User: What are the target and the starting design, and how do they sit together?

The target, Perkinsus alpha-galactosidase, possibly a single domain: MSDGSIPRYQAQMALWSIFASPLFMSNDLYNMPPGTKEILQNKEVIAVNQDPLGKMGYPVYTDKKGLKRVWIKELSPQSGITRWATVYQNFDKKIDTLKLQTDKIPGWTSQTKFKVRDLFLHKDVGDMHEASFESQVERLSVKMFILTEIKSGNLSSTSFLS

The starting 66-residue minibinder: GKSIKEILEEAAKAKDKEGVEKALEALAKESNEEFMEAAGKIVKDPELFPVAIQAIADYYLRKLAN

Co-folded model of the target and the binder:
């Protein structure tokens, strides 16, 4: 039966992926709760760990007790568009809202527009964000996202051709 | 005497959160590889998860500081 194991495996995967180090996992598949294989085989999270840029993630926010952190990791750009992974860590005993301000991202400002993708839900979150991104994070869990810059003034001049 | 790894295994079996925390901290100073292997196993135990996952996060933070 589910005993809250999904958030625990998500936290392990997110921390491993934030660091550019080999993934380390116990391989006891016969004793895994339902859904844990999908977490361990999450290709979007694994791609963050294996990103060719090879940079380590680091925290840009840490609370007083060290239990809540917001981590960022620079990813390889796609077609010149900058991307960052982020992990919202809540290892405290209560749900909380954690926030990443975009002026904490190197090269970004509070005016930088961006898209957000939730890597555990495999879903885009909203269409466009600016200045910050907040998320509720349950106790003893994490959220993991990719933030992709939206370039202003990128117009396709060929959109009216056949 | 007992190795740090043996001390950790005994503390984990007993669900001794303080003992696990101290042994994981000591193991991290001794061997990165042994720390990650042991912490990765212990983090799957629901009772010990809070201590183990925090130790993993703190370990990564220490590596950034060096």

Reply: The binder's third and fourth helices face a helical stretch of the target, from Arg8 to Phe19, and nearby strands and loops. Binder Ile53 lies against target Ala11, Gln12, Leu15 and Phe91, while binder Asp58 forms a salt bridge with target Arg69. Every structure and binding effect here is a computational prediction, not a measurement. Each design is compared with the best so far, called the template.

User: Binder Ile56 grazes target Leu15, and binder Ala57 grazes Leu15, Arg69, Trp71, Gln89 and Phe91. Would you keep or drop p.Ile56Ala with p.Ala57Gln?

Reply: Keep them; predicted binding improves, making this the template. Ala56 meets target Trp16, while Gln57 rests against Leu15 and Trp71 and hydrogen-bonds to Arg69 and Gln89. Less crowding and new polar bonds may both help, but their shares cannot be separated.

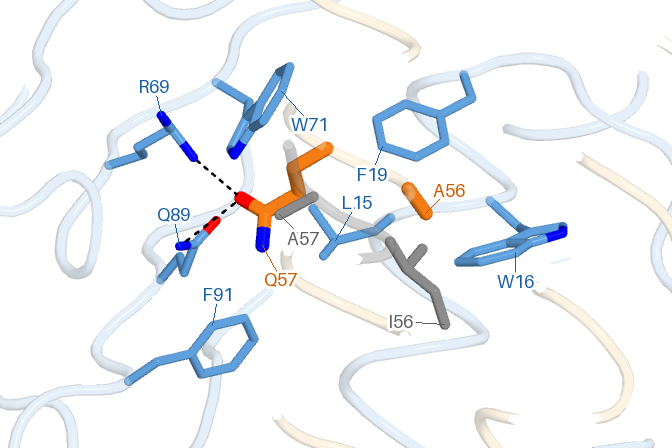
The edits p.Ile56Ala and p.Ala57Gln, with old side chains gray, new ones orange, and target residues including Trp16, Arg69 and Gln89 blue. These views use one predicted model apiece and draw its polar contacts as dashes; the description keeps to bonds found in a majority of the models.

User: Binder Met36 touches target Trp16. Does p.Met36Ala improve recognition?

Reply: No, predicted recognition worsens sharply, and no reliable pose emerges. Alanine is probably too short to cover the tryptophan ring.

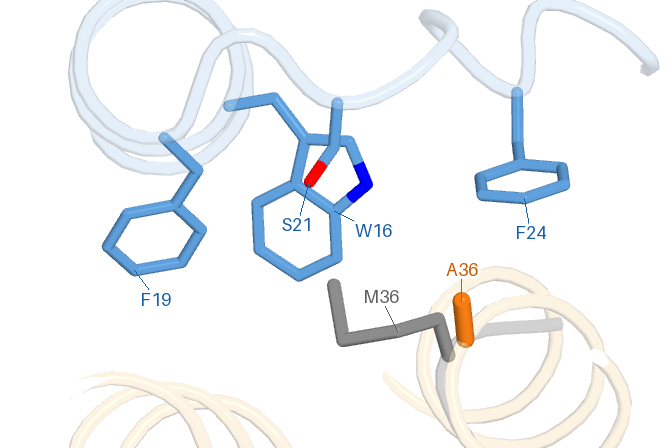
The edit p.Met36Ala near target Trp16 and Phe19.

User: Binder Val43 sits against target Gln12. Is p.Val43His worse at binding than the template?

Reply: Yes, far worse in the prediction, with the binder's placement uncertain. The histidine ring may be too bulky here.

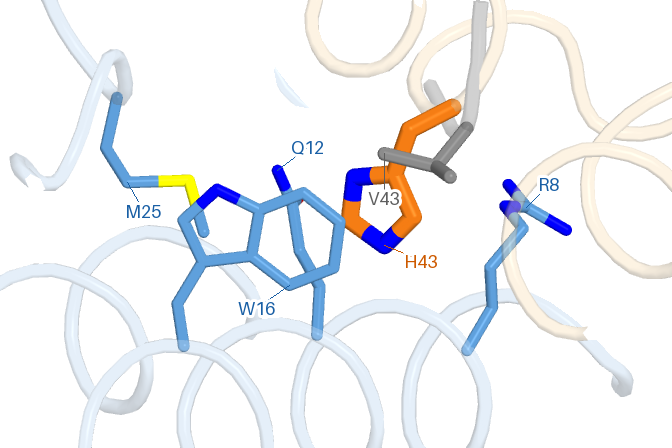
The edit p.Val43His, overlaid on the template's pose, near target Gln12 and Trp16.

User: Binder Gln57 hydrogen-bonds to target Arg69 and Gln89. With p.Gln57Glu, would binding get stronger?

Reply: No, it is predicted to weaken greatly, leaving no dependable pose. Although glutamate could pair with arginine, it cannot donate hydrogen bonds, and burying its charge beside target Leu15 and Trp71 is probably costly.

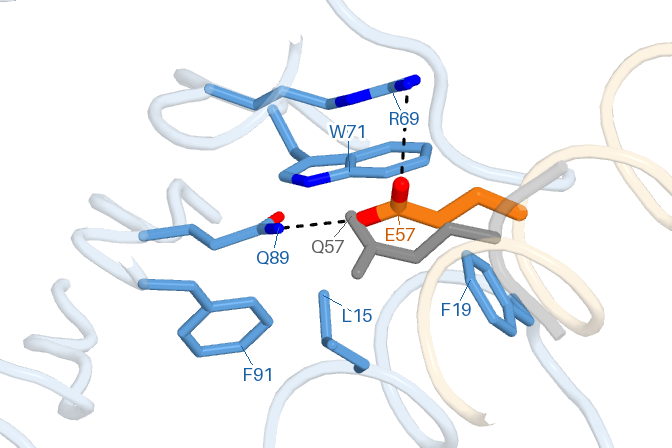
The edit p.Gln57Glu near target Arg69, Trp71 and Gln89.

User: Binder Ile53 nestles among target Leu15, Trp16 and Phe91. Does p.Ile53Phe weaken or strengthen the association?

Reply: It weakens the modelled association greatly. Phe53 reaches target Ala11 and Gln12 but loses Trp16, suggesting that the ring fits this hollow poorly.

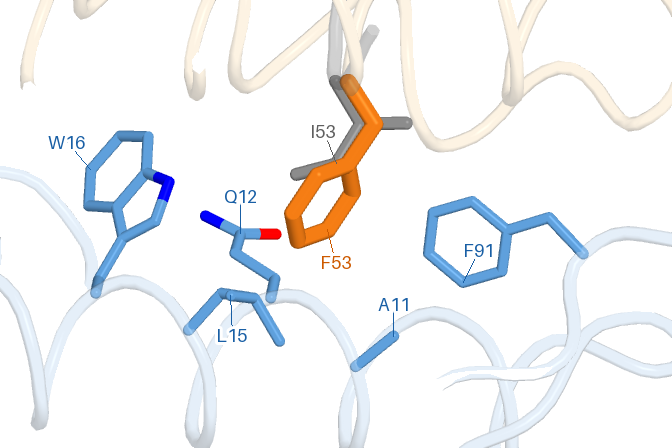
The edit p.Ile53Phe among target Ala11, Gln12, Leu15, Trp16 and Phe91.

User: Binder Ala56 contacts target Trp16. Which direction does binding move with p.Ala56Gln?

Reply: Steeply downward, as predicted binding goes. Gln56 meets target Phe24 instead, and binder Met36 and Ile53 also lose Trp16. The longer side chain seems to disrupt the fit around that ring.

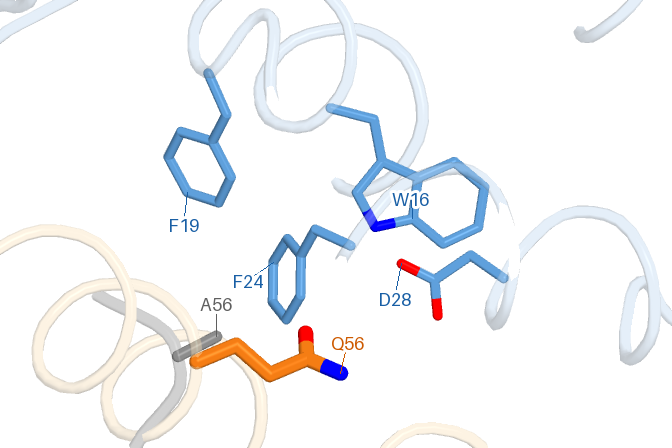
The edit p.Ala56Gln near target Trp16 and Phe24.

User: Binder Phe49 lies against target Arg8 and Ala11. Keep or drop p.Phe49Met?

Reply: Drop it; computed binding suffers badly. Met49 trades target Ala11 for Tyr9, and binder Met36 and Ile53 lose Trp16. A flat ring may brace the interface better than a flexible chain.

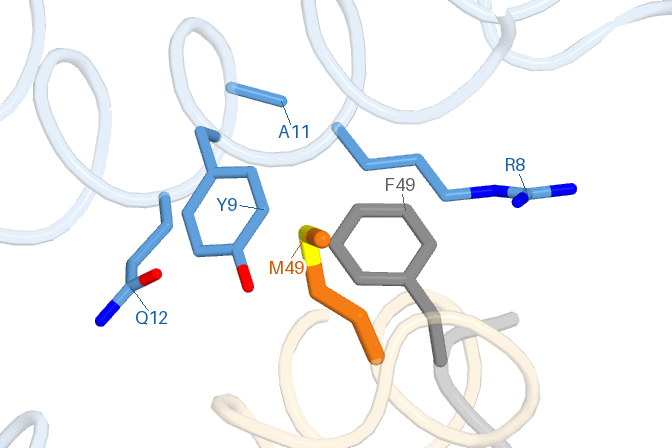
The edit p.Phe49Met near target Arg8, Tyr9 and Ala11.

User: Binder Val43 touches target Gln12, and binder Ala56 touches Trp16. Do p.Val43Thr and p.Ala56Val together improve recognition?

Reply: No, predicted recognition worsens. Thr43 hydrogen-bonds to target Gln12 and Val56 touches Trp16 and Phe19, but binder Phe49 loses Ala11. This design alone cannot show which edit is responsible.

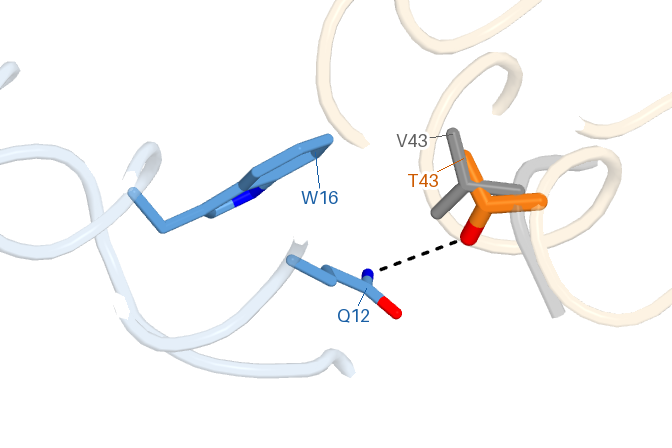
The edit p.Val43Thr near target Gln12 and Trp16.

User: Binder Pro50 has no lasting target contact in the template. Is p.Pro50Leu worse at binding?

Reply: No, it is predicted to be far better, and becomes the template. Leu50 reaches target Phe91 and Leu140, probably burying a hydrophobic patch that proline leaves uncovered.

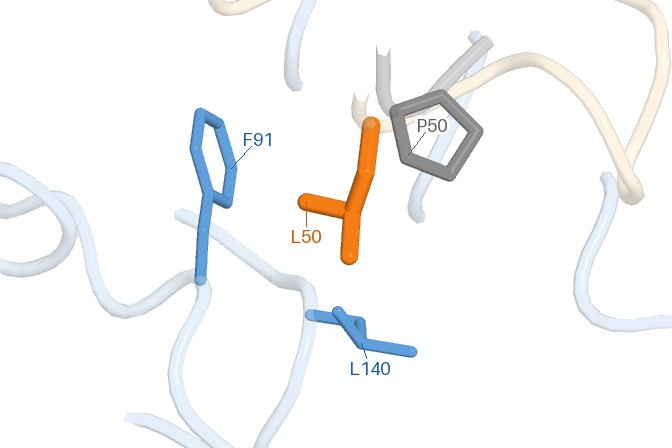
The edit p.Pro50Leu beside target Phe91 and Leu140.

User: Binder Phe49 now touches target Arg8, Ala11 and Phe91, and binder Leu64 touches Met56 and Tyr58. Would p.Phe49Leu with p.Leu64Asp strengthen binding?

Reply: No, modelled binding weakens greatly. Leu49 exchanges target Ala11 and Phe91 for Tyr9 and Gln12, while Asp64 makes no stable contact. Losing the ring and putting charge beside a hydrophobic surface could each hurt.

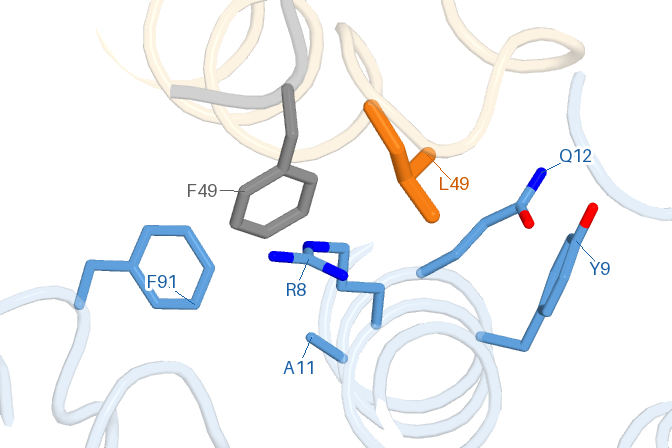
The edit p.Phe49Leu near target Arg8, Tyr9, Ala11, Gln12 and Phe91.

User: Binder Glu37 has no persistent target contact, whereas Phe49 has those just described. Do p.Glu37Ala and p.Phe49Val weaken or strengthen the association?

Reply: They weaken it greatly in the prediction. The binder shifts, Val49 retains only target Arg8, and Ala37 stays uninvolved. The lost ring is the likelier cause, though it is not isolated.

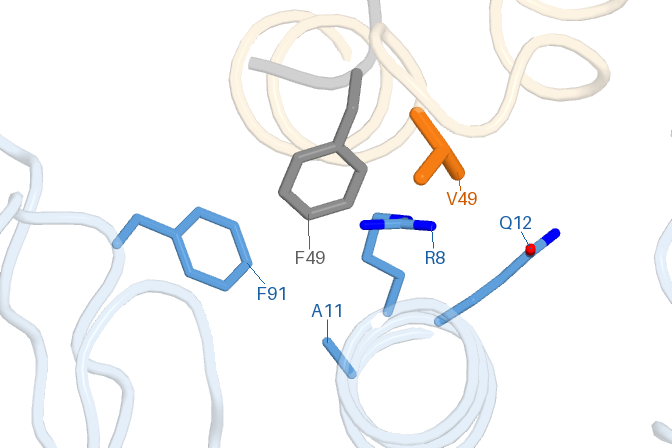
The edit p.Phe49Val near target Arg8, Ala11 and Phe91.

User: Binder Val43 still rests against target Gln12. Which way does binding move with p.Val43Thr alone?

Reply: Upward in the prediction, so this becomes the template. Thr43 keeps that contact, with no clear new bond to explain the gain; a valine-sized but more polar residue may suit glutamine. This casts suspicion on Val56 in the earlier pair, although that template differs.

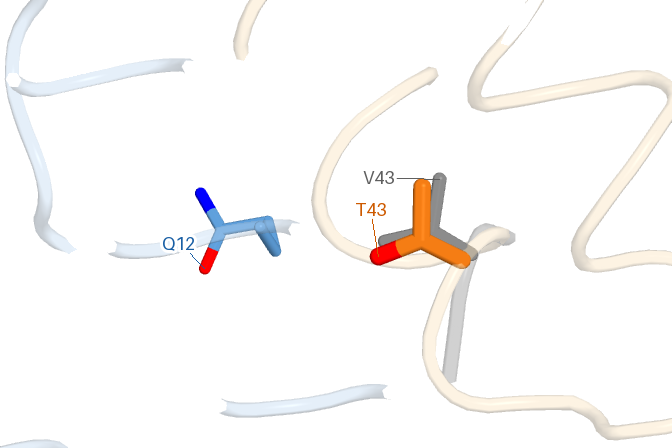
The edit p.Val43Thr beside target Gln12.

User: Binder Lys44 touches target Tyr9 and hydrogen-bonds to Gln12 and, through backbone, Arg8. Binder Gln57 bonds to Arg69 and Gln89. Keep or drop p.Lys44Tyr with p.Gln57Trp?

Reply: Drop them; predicted binding suffers heavily, with no trustworthy pose. Either large ring could disrupt hydrogen bonding or crowd the interface.

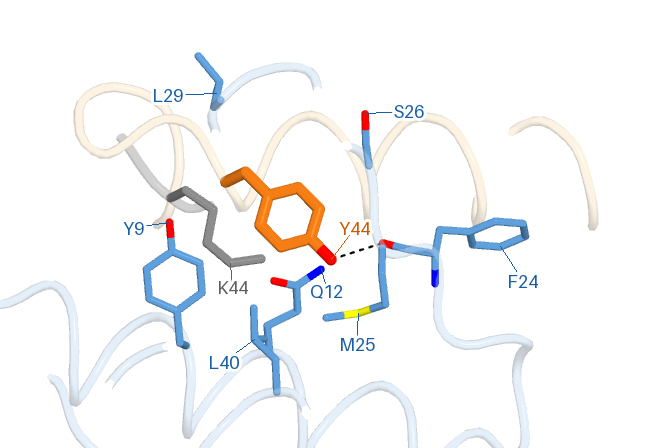
The edit p.Lys44Tyr near target Tyr9 and Gln12.

User: Binder Leu61 lies against target Pro59 and Trp71. Does p.Leu61Gln improve recognition?

Reply: No, computed recognition worsens markedly. Gln61 only brushes target Pro59 and Arg69, and binder Tyr60 loses its hold on target Gly57. These rings probably favor a nonpolar partner.

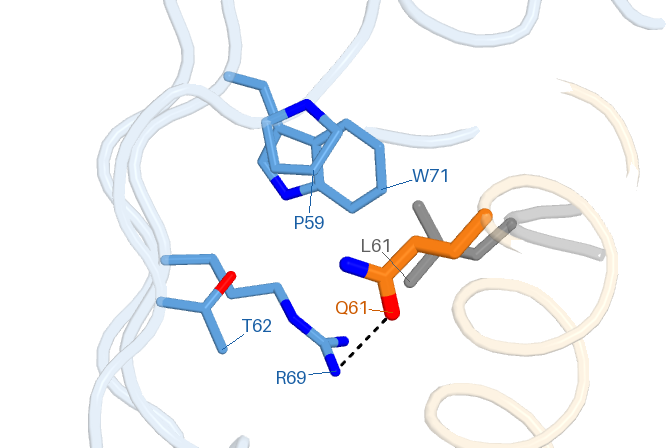
The edit p.Leu61Gln near target Pro59, Arg69 and Trp71.

User: Binder Gly40 skims target Gln12, Trp16 and Met25. Is p.Gly40Phe worse at binding than the template?

Reply: Yes, it is predicted to be worse. Phe40 contacts target Gln12, Trp16, Leu23 and Phe24 and makes a backbone hydrogen bond with Gln12, but binder Lys44 loses its own bond to Gln12. The added bulk may disturb more than it contributes.

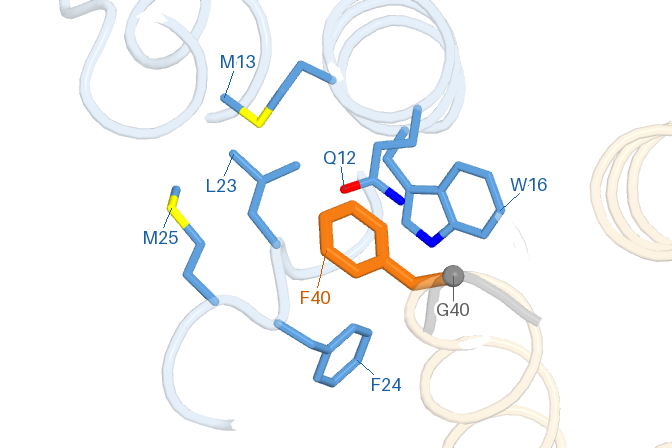
The edit p.Gly40Phe among target Gln12, Trp16, Leu23 and Phe24.

User: Binder Ile53 still meets target Leu15, Trp16 and Phe91. Would p.Ile53Leu make binding stronger?

Reply: No, it is expected to weaken greatly. Leu53 keeps those partners, but binder Met36 loses target Phe19 and Lys44 loses its bond to Gln12. As with phenylalanine, shape seems to matter beyond hydrophobicity.

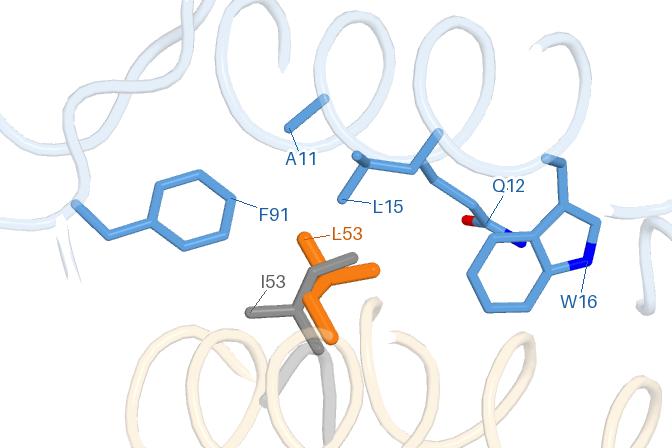
The edit p.Ile53Leu among target Leu15, Trp16 and Phe91.

User: Binder Pro46, in the loop between the contacting helices, touches target Arg8. Does p.Pro46Val weaken or strengthen the association?

Reply: It greatly weakens the predicted association. Val46 still touches Arg8, so the contacts offer no explanation. Proline's rigidity may help shape the loop.

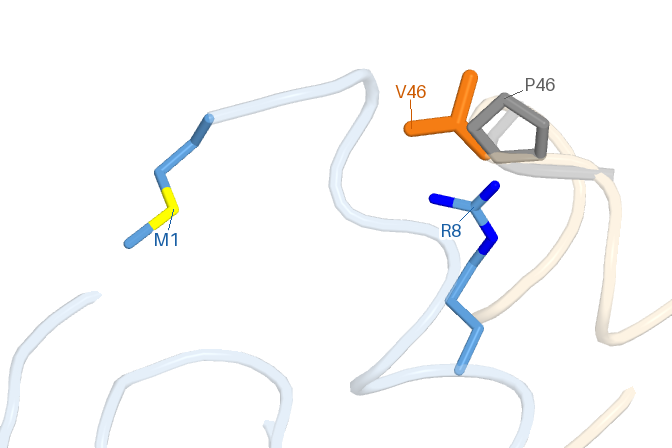
The edit p.Pro46Val near target Met1 and Arg8.

User: Binder Phe49 contacts target Arg8, Ala11 and Phe91, and binder Leu50 contacts Phe91 and Leu140. Where does binding go with p.Phe49Leu and p.Leu50Ile?

Reply: Far downward in the prediction. Leu49 again loses target Ala11 and Phe91, Ile50 trades Leu140 for Arg8, and binder Met36 and Ala39 lose Trp16. Either edit may unsettle the interface.

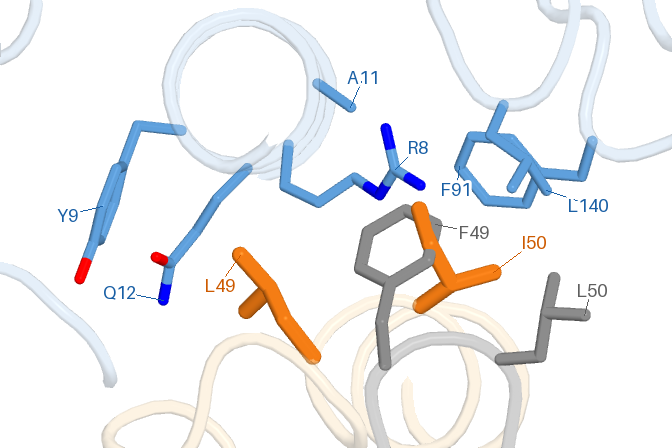
The edits p.Phe49Leu and p.Leu50Ile near target Arg8, Ala11, Phe91 and Leu140.

User: Which design is best overall?

Reply: The template carrying p.Val43Thr, p.Pro50Leu, p.Ile56Ala and p.Ala57Gln. It is predicted to bind far better than the start, with a confidently modelled interface.

Its sequence: GKSIKEILEEAAKAKDKEGVEKALEALAKESNEEFMEAAGKITKDPELFLVAIQAAQDYYLRKLAN

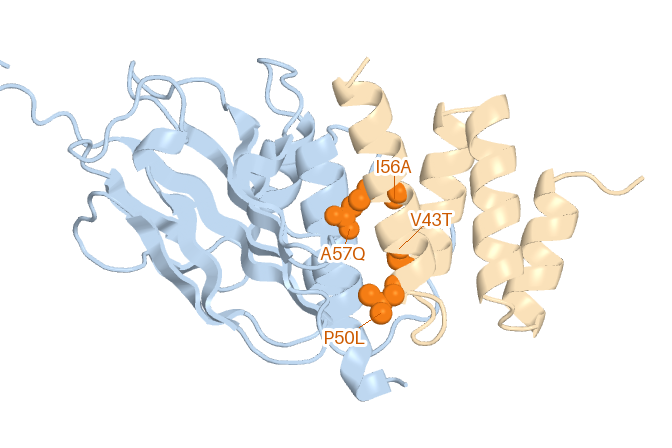
The whole final complex, with the target pale blue, the binder pale orange and side chains differing from the start as orange spheres.

User: What does this target want from a binder?

Reply: The predictions favor a closely fitted hydrophobic core. Binder Met36 and a small Ala56 flank target Trp16, and Ile53 fits among Leu15, Trp16 and Phe91. The binder's Phe49 ring spans target Arg8, Ala11 and Phe91, Leu50 covers Phe91 and Leu140, and Leu61 meets Pro59 and Trp71.

For polar contacts, they favor a neutral binder Gln57 bonding to target Arg69 and Gln89, and a compact Thr43 beside Gln12. Proline is preferred at binder position 46. Binder Lys44 and Leu64 look worth retaining, though both are changed only in paired edits, and Gln54 and Tyr60 make contacts that go untested.

They disfavor bulk at binder positions 40, 43 and 56, shortening Met36, negative charge at 57, a polar residue at 61, and replacing Phe49 or Ile53, even with other hydrophobic side chains.